# Shaping a minibinder for a Reichenbachiella DUF721 protein

The target, a DUF721 domain-containing protein from Reichenbachiella: MAKRKPHAASIRNQNTATVKDVIDAMLKSYNLSKKFDQTTLLATWNKIMGKAIANRTSKLEVRNNILIVTLNSAPLKHELNQSRYKVLELLEKEFGKPVVKDVLFV

The starting minibinder, 74 residues long: NSDKEMIEEMAKKLKAEGKIRLGELMEKLAENFDKLSEKDREYGIPYVGMHELGIPIKDAEKRLEKIVEKVENQ

Co-folded model of the target and the binder:
């Protein structure tokens, strides 16, 4: 007895509304996951960046998927701004995916 | 203070990693901490913060040498 898979035509009609519903659910889940990851980033900043940077961080926020870090050390701000790309890579590595589209040290 | 202690710990770490000259410069920075201007005190903190992230600071040795020389000649 040979096993046969269904013909593709027999699957056609139930997929239009179901495909849209799946896509909408995936987008909602992606947005919630992204928002959760950004909240986690804010909560774990001290552990990720270490004491020297944490002790100089006076404010953290995410606006329009940009992490805005307020530092009260001009030399540290200068060095971190010169290495913004490296900081983004570190954050992406920590979470296994992009969490923010950019980081600004102000 | 906490900043001096962080610089001292980084000096030990650098020496253990085989970066002897940088470790010695950080050690001298900590030894002269009270003589440093507030700006110069903050120079050690960027090194500690960036080293912990694994991000090199351009010309760190030259920058630290200049600060140490300045404070030792006071």
């Amino acid at each position: 007895m040979a096993k046969r898979k269904p013909h593709a035509a027999s699957i056609r009609n139930q997929n239009t509304a179901t495909v849209k519903d799946v896509i909408d659910a995936m987008l909602k889940s992606y947005n919630l996951s992204k928002k959760f990851d950004q909240t986690t980033l804010l909560a774990t900043w001290n552990k990720i960046m270490g004491k020297a940077i944490a002790n100089r961080t006076s404010k953290l926020e995410v606006r329009n998927n940009i992490l805005i870090v307020t530092l009260n050390s001009a030399p540290l701000k200068h060095e971190l701004n010169q290495s913004r790309y490296k900081v983004l890579e570190l954050l992406e590595k920590e979470f296994g995916k992009p969490v923010v589209k950019d980081v600004l040290f102000v | 203070n906490s900043d001096k202690e962080m610089i001292e710990e980084m000096a030990k770490k650098l020496k253990a990693e085989g970066k002897i000259r940088l470790g010695e410069l950080m050690e001298k920075l900590a030894e002269n901490f009270d003589k440093l201007s507030e700006k110069d005190r903050e120079y050690g903190i960027p090194y500690v913060g960036m080293h912990e992230l694994g991000i090199p600071i351009k010309d760190a040795e030259k920058r630290l040498e200049k600060i140490v020389e300045k404070v030792e000649n006071q």

The site is mostly helical. One stretch of the target supplies Met49, Lys51, Ala52, Ile53 and Arg56. Another runs from Ser73, in a loop, through Pro75, Leu76, Glu79 and Leu80 to Lys86 and Leu90. The binder meets this mix of nonpolar and charged groups mainly with its helix 3.

All structures and binding effects here are model predictions, and experiments might show something different. Every mutation is made in the binder, and each design is built on and compared with the current lead, initially the starting sequence.

## Helix 3 and the salt bridges

What happens when methionine 50 is changed to arginine?

Prediction: Predicted affinity falls sharply. In the current lead, Met50 of helix 3 rests against the target's Glu79 and Leu80. Arginine might seem a good partner for that glutamate, but this design cannot be placed reliably on the target. The spot probably suits a flexible nonpolar chain better than a charge.

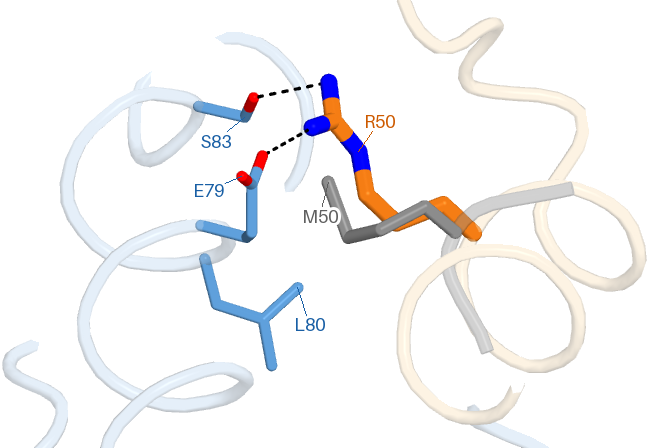
Methionine 50 to arginine, with the old side chain gray, the new one orange, and target residues Glu79, Leu80 and Ser83 blue. Each close-up shows one of several predicted models, with close polar atoms joined by dashes; the text goes by what most predictions agree on, which may be fewer bonds.

How does a design with isoleucine 45 to glutamate and arginine 63 to lysine fare?

Prediction: It is a much poorer predicted binder. The current lead sets Ile45 of helix 3 against the target's Arg56, while Arg63 of helix 4 forms a salt bridge with the target's Glu79. No dependable complex emerges after the mutations. Lost nonpolar surface or altered bridge geometry could be responsible, and this design does not separate them.

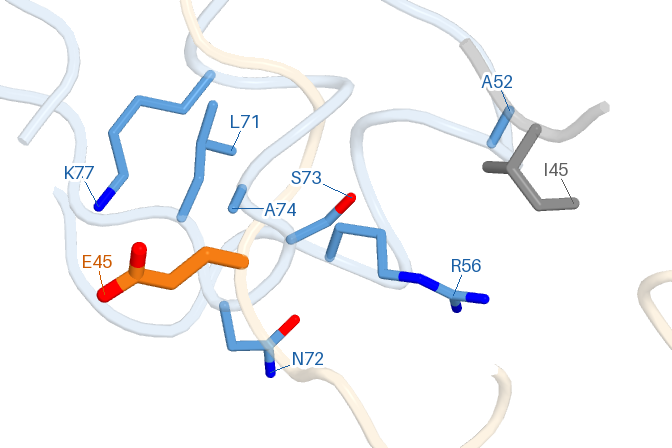
Isoleucine 45 to glutamate, overlaid on the earlier design's pose, near target residues including Ala52, Arg56 and Ser73.

What does aspartate 3 to glutamate do in helix 1?

Prediction: Predicted affinity decreases. Both Asp3 and Glu3 form a salt bridge with the target's Arg56, so the contacts do not explain the difference.

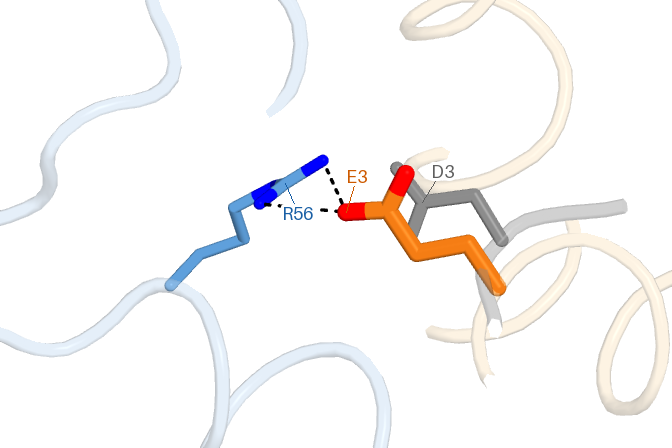
Aspartate 3 to glutamate, beside the target's Arg56.

What follows from glycine 49 to leucine together with glutamate 52 to aspartate?

Prediction: Predicted affinity is far lower. Within helix 3, the binder's Gly49 only grazes the target's Ala52 and Ile53, and the binder's Glu52 brushes the target from Met49 to Ala52. The mutated design has no trustworthy placement. Leucine may crowd a close approach that glycine allows, though the shorter acid could also contribute.

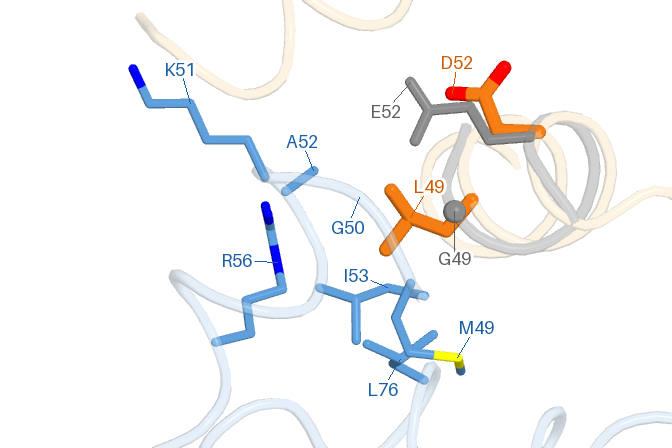
Glycine 49 to leucine and glutamate 52 to aspartate, with target residues Met49 through Ile53, Arg56 and Leu76.

## The rim and the central helix

What comes of pairing lysine 39 to phenylalanine with aspartate 59 to histidine?

Prediction: Predicted affinity rises, and this design becomes the current lead, with both mutations carried forward. Position 39 lies in helix 3 and position 59 in a loop. Neither holds a steady target contact before or after, so the contacts leave the gain unexplained and neither mutation can take sole credit.

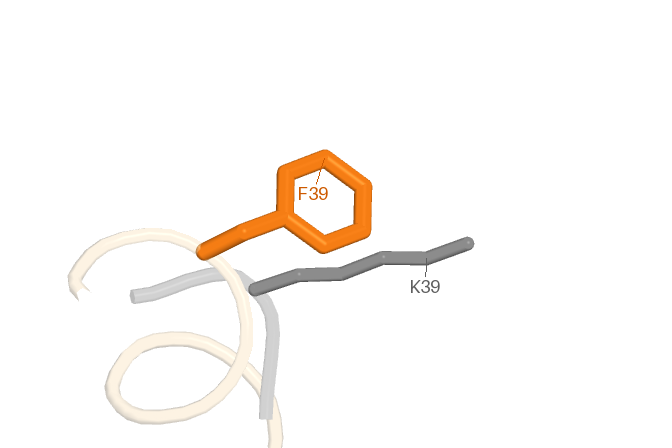
Lysine 39 to phenylalanine, with no target residue near enough to be drawn.

How does valine 48 to leucine compare?

Prediction: This design is inferior by the score. Either side chain reaches from helix 3 to the target's Ala52. The larger leucine gains no new partner, and compact valine may simply fit the space better.

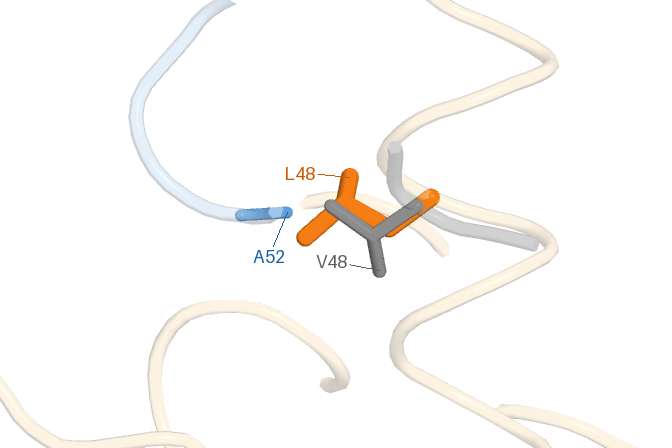
Valine 48 to leucine, beside the target's Ala52.

What is the effect of methionine 50 to tyrosine with arginine 63 to asparagine?

Prediction: Predicted affinity decreases greatly. Met50 lies against the target's Glu79 and Leu80 in the current lead, and Arg63 pairs with that same glutamate. With both replaced, the binder's position is uncertain. A rigid ring may fit poorly, and short, neutral asparagine cannot form a salt bridge, but their shares of the loss are unknown.

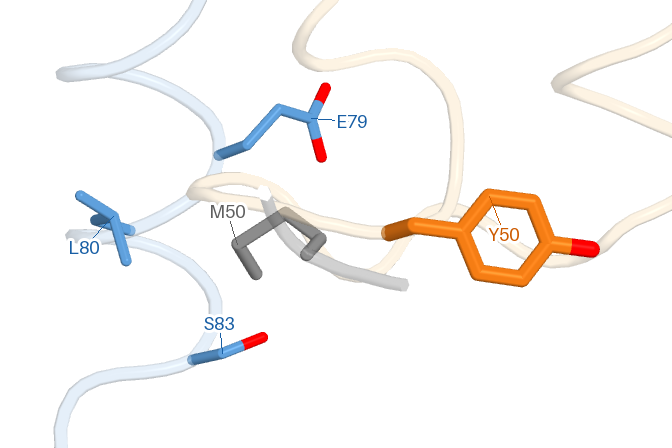
Methionine 50 to tyrosine, overlaid on the earlier design's pose, with the target's Glu79, Leu80 and Ser83.

## Around the target's Ala52 and Arg56

What does methionine 6 to leucine do?

Prediction: It gives a poorer predicted binder. From helix 1, both Met6 and Leu6 touch the target's Lys51 and Ala52. Since the partners are unchanged, the reason is unclear, although unbranched methionine may follow this surface more closely.

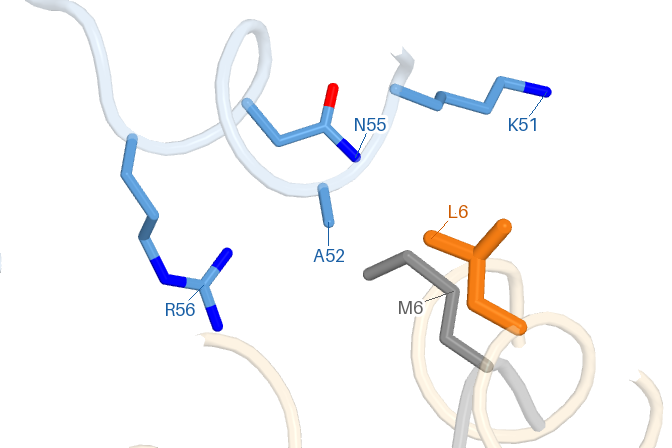
Methionine 6 to leucine, with the target's Lys51, Ala52, Asn55 and Arg56.

What about isoleucine 45 to glutamate on its own?

Prediction: Predicted affinity falls steeply. Ile45 leans on the target's Arg56, whereas the Glu45 design has no reliable binding arrangement. This mutation is therefore enough for a large loss without any change at position 63. The position seems to need nonpolar packing, even beside a positive residue.

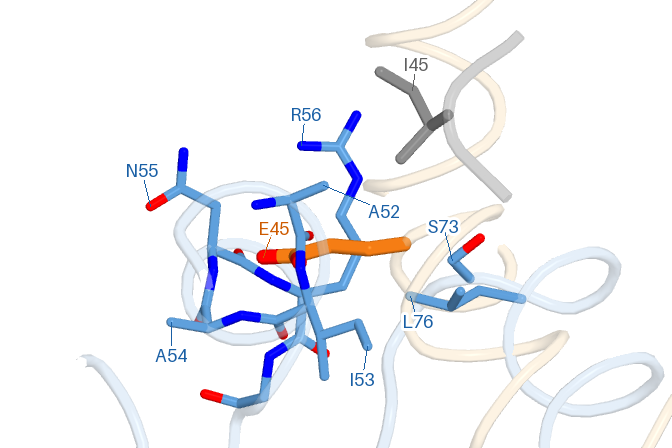
Isoleucine 45 to glutamate, superimposed on the earlier design's pose, among target residues including Ala52, Ile53, Arg56 and Leu76.

How does methionine 6 to leucine fare alongside methionine 10 to phenylalanine?

Prediction: The design is far inferior by the score. In helix 1 of the current lead, Met6 meets the target's Lys51 and Ala52, while Met10 makes no lasting target contact. The new complex is too uncertain to read. Leu6 alone costs less, which suggests that Phe10 adds to the loss, perhaps by disturbing the binder's own packing.

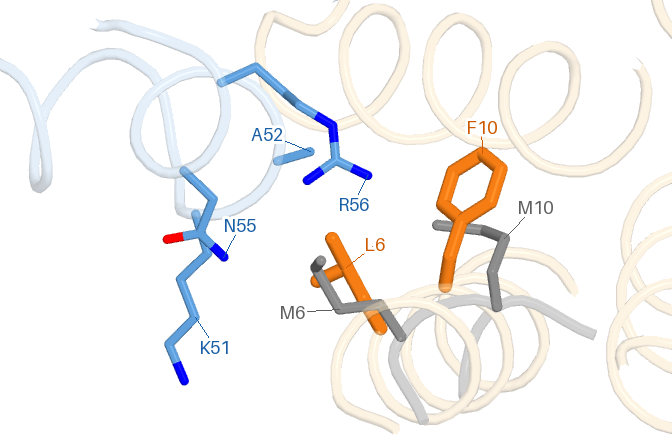
Methionine 6 to leucine and methionine 10 to phenylalanine, with the target's Lys51, Ala52, Asn55 and Arg56.

What happens with glutamate 42 to arginine?

Prediction: Predicted affinity is much lower. Glu42 in helix 3 forms a salt bridge with the target's Arg56, hydrogen-bonds to its Ser73 and touches its Pro75. The Arg42 design cannot be positioned with confidence. Reversing the charge likely replaces attraction with repulsion and disrupts the hydrogen bond.

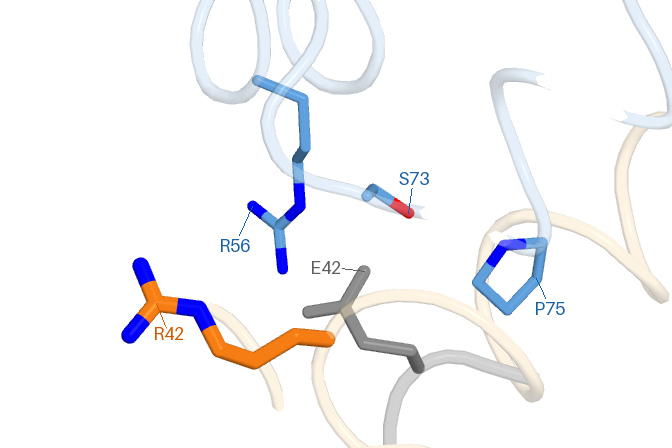
Glutamate 42 to arginine, overlaid on the earlier design's pose, with the target's Arg56, Ser73 and Pro75.

## Nonpolar contacts across the site

What results from tyrosine 43 to histidine plus methionine 50 to phenylalanine?

Prediction: The result is a far poorer predicted binder. Along helix 3, Tyr43 covers the target's Pro75, and Met50 meets the target's Glu79 and Leu80. The new contacts cannot be established. Histidine offers a smaller, more polar ring and phenylalanine is stiffer than methionine, so either could weaken the fit.

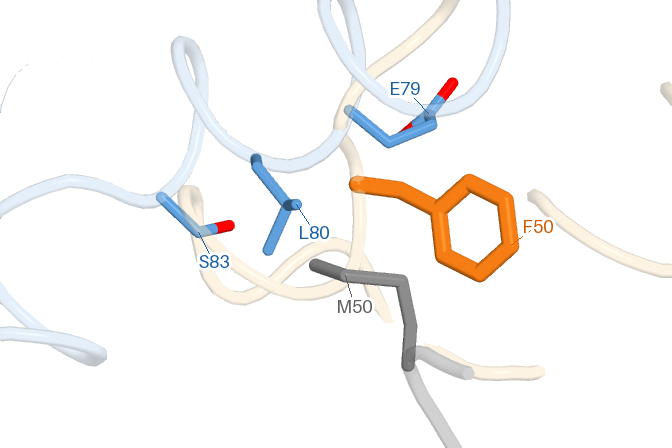
Methionine 50 to phenylalanine, superimposed on the earlier design's pose, with the target's Glu79, Leu80 and Ser83.

How does the binder respond to isoleucine 57 to leucine?

Prediction: Predicted affinity decreases sharply. Ile57 reaches from a loop to the target's Glu79, while the Leu57 design yields no dependable complex. These side chains have the same size and differ in branching, and the contacts do not account for so large an effect.

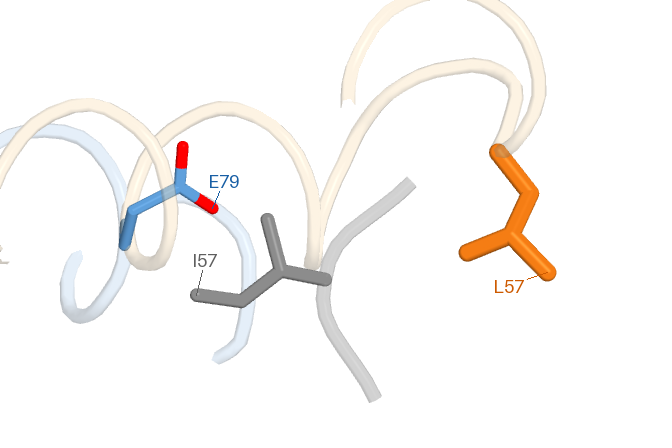
Isoleucine 57 to leucine, overlaid on the earlier design's pose, beside the target's Glu79.

What follows from methionine 6 to serine?

Prediction: Predicted affinity falls a long way. Small, polar serine probably cannot replace the contact of Met6 with the target's Lys51 and Ala52, and the binder's placement becomes unreliable. The milder loss with leucine is consistent with a need for nonpolar bulk and reach.

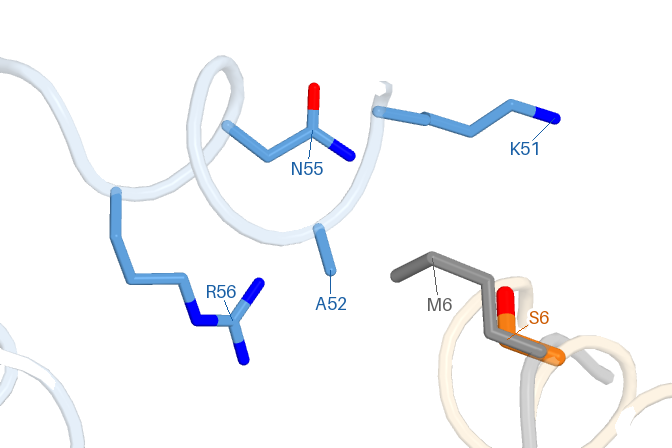
Methionine 6 to serine, overlaid on the earlier design's pose, with the target's Lys51, Ala52, Asn55 and Arg56.

## Around the target's Pro75, Leu76 and Glu79

What does proline 46 to alanine do?

Prediction: Predicted affinity increases greatly, making this design the current lead. Ala46 sits against the target's Pro75 and Leu76, as Pro46 does. Proline lacks a backbone amide hydrogen and tends to distort helices, so alanine may let helix 3 settle more favorably. The gain comes despite the loss of the salt bridge between the binder's Arg63 and the target's Glu79.

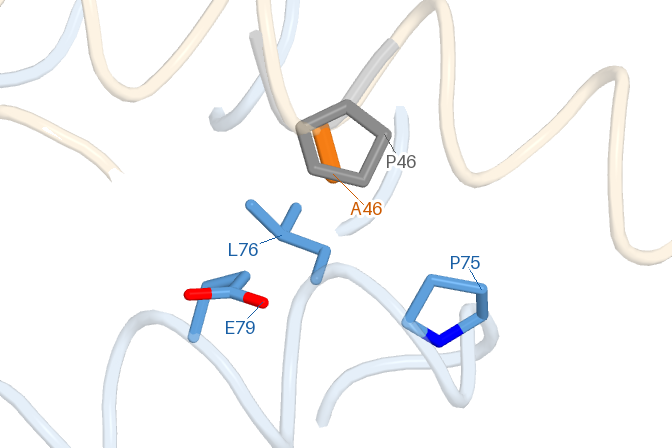
Proline 46 to alanine, with the target's Pro75, Leu76 and Glu79.

How does isoleucine 57 to methionine compare?

Prediction: Predicted affinity is about unchanged, and the current lead keeps Ile57. Both residues touch the target's Glu79 from the loop. Flexible methionine may adapt where leucine does not, but the leucine design also has Pro46, so the comparison is imperfect.

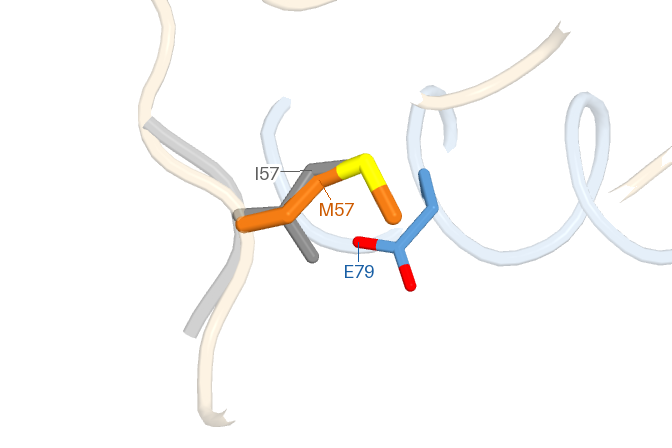
Isoleucine 57 to methionine, beside the target's Glu79.

What is the effect of alanine 46 to leucine?

Prediction: Predicted affinity is lower, so Ala46 stays. Leu46 keeps contact with the target's Pro75 and Leu76 and also reaches its Glu79. However, the binder's Phe39, Glu42 and Tyr43, which all rest against the target's Pro75 in the current lead, lose that contact. The larger side chain may prop this part of helix 3 away from the surface.

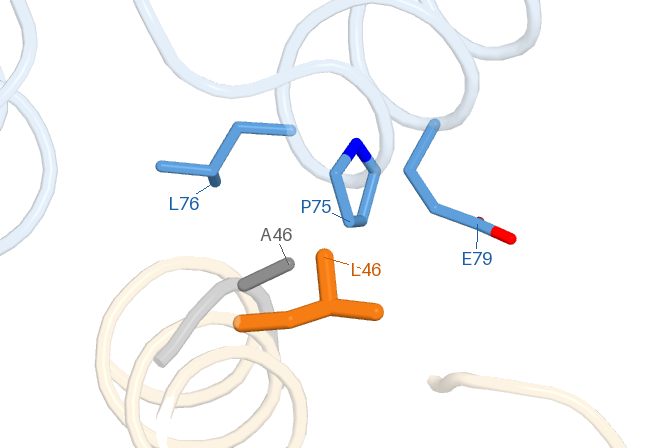
Alanine 46 to leucine, with the target's Pro75, Leu76 and Glu79.

## The whole interface

The best design overall: NSDKEMIEEMAKKLKAEGKIRLGELMEKLAENFDKLSEFDREYGIAYVGMHELGIPIKHAEKRLEKIVEKVENQ

It carries lysine 39 to phenylalanine, proline 46 to alanine and aspartate 59 to histidine. Its predicted affinity is far higher than that of the starting design, and its interface is modelled with confidence.

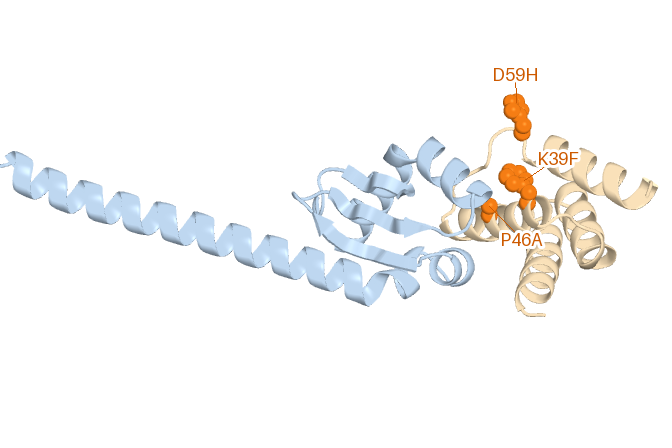
The whole final complex, with the target pale blue, the binder pale orange, and side chains that differ from the start as orange spheres.

The predictions favor a binder whose helix 3 lies close to the target. Opposite the target's Pro75 and Leu76, they prefer small, helix-friendly Ala46 to proline or leucine. The binder's aromatic Phe39 and Tyr43 also cover that target proline, although neither position is tested alone.

Around the target's Arg56, they favor acidic Asp3 and Glu42 together with nonpolar Ile45 on the binder. Compact Val48 and long, flexible Met6 suit the surface at the target's Ala52, and Met50 suits the target's Glu79 and Leu80. Binder position 57 accepts isoleucine or methionine. The binder's Leu53, against the target's Met49, Ile53 and Leu90, and Ile55, against the target's Ser83 and Lys86, complete the nonpolar face, with no alternatives tested.

The predictions argue against a charge at binder position 45 or 50, a positive residue at 42, a small polar one at 6, and extra bulk at 46, 48 and possibly 49. Even conservative swaps, such as leucine at 6 or 57, can lower predicted affinity. Overall, they favor keeping a close nonpolar fit over trading it for a possible salt bridge.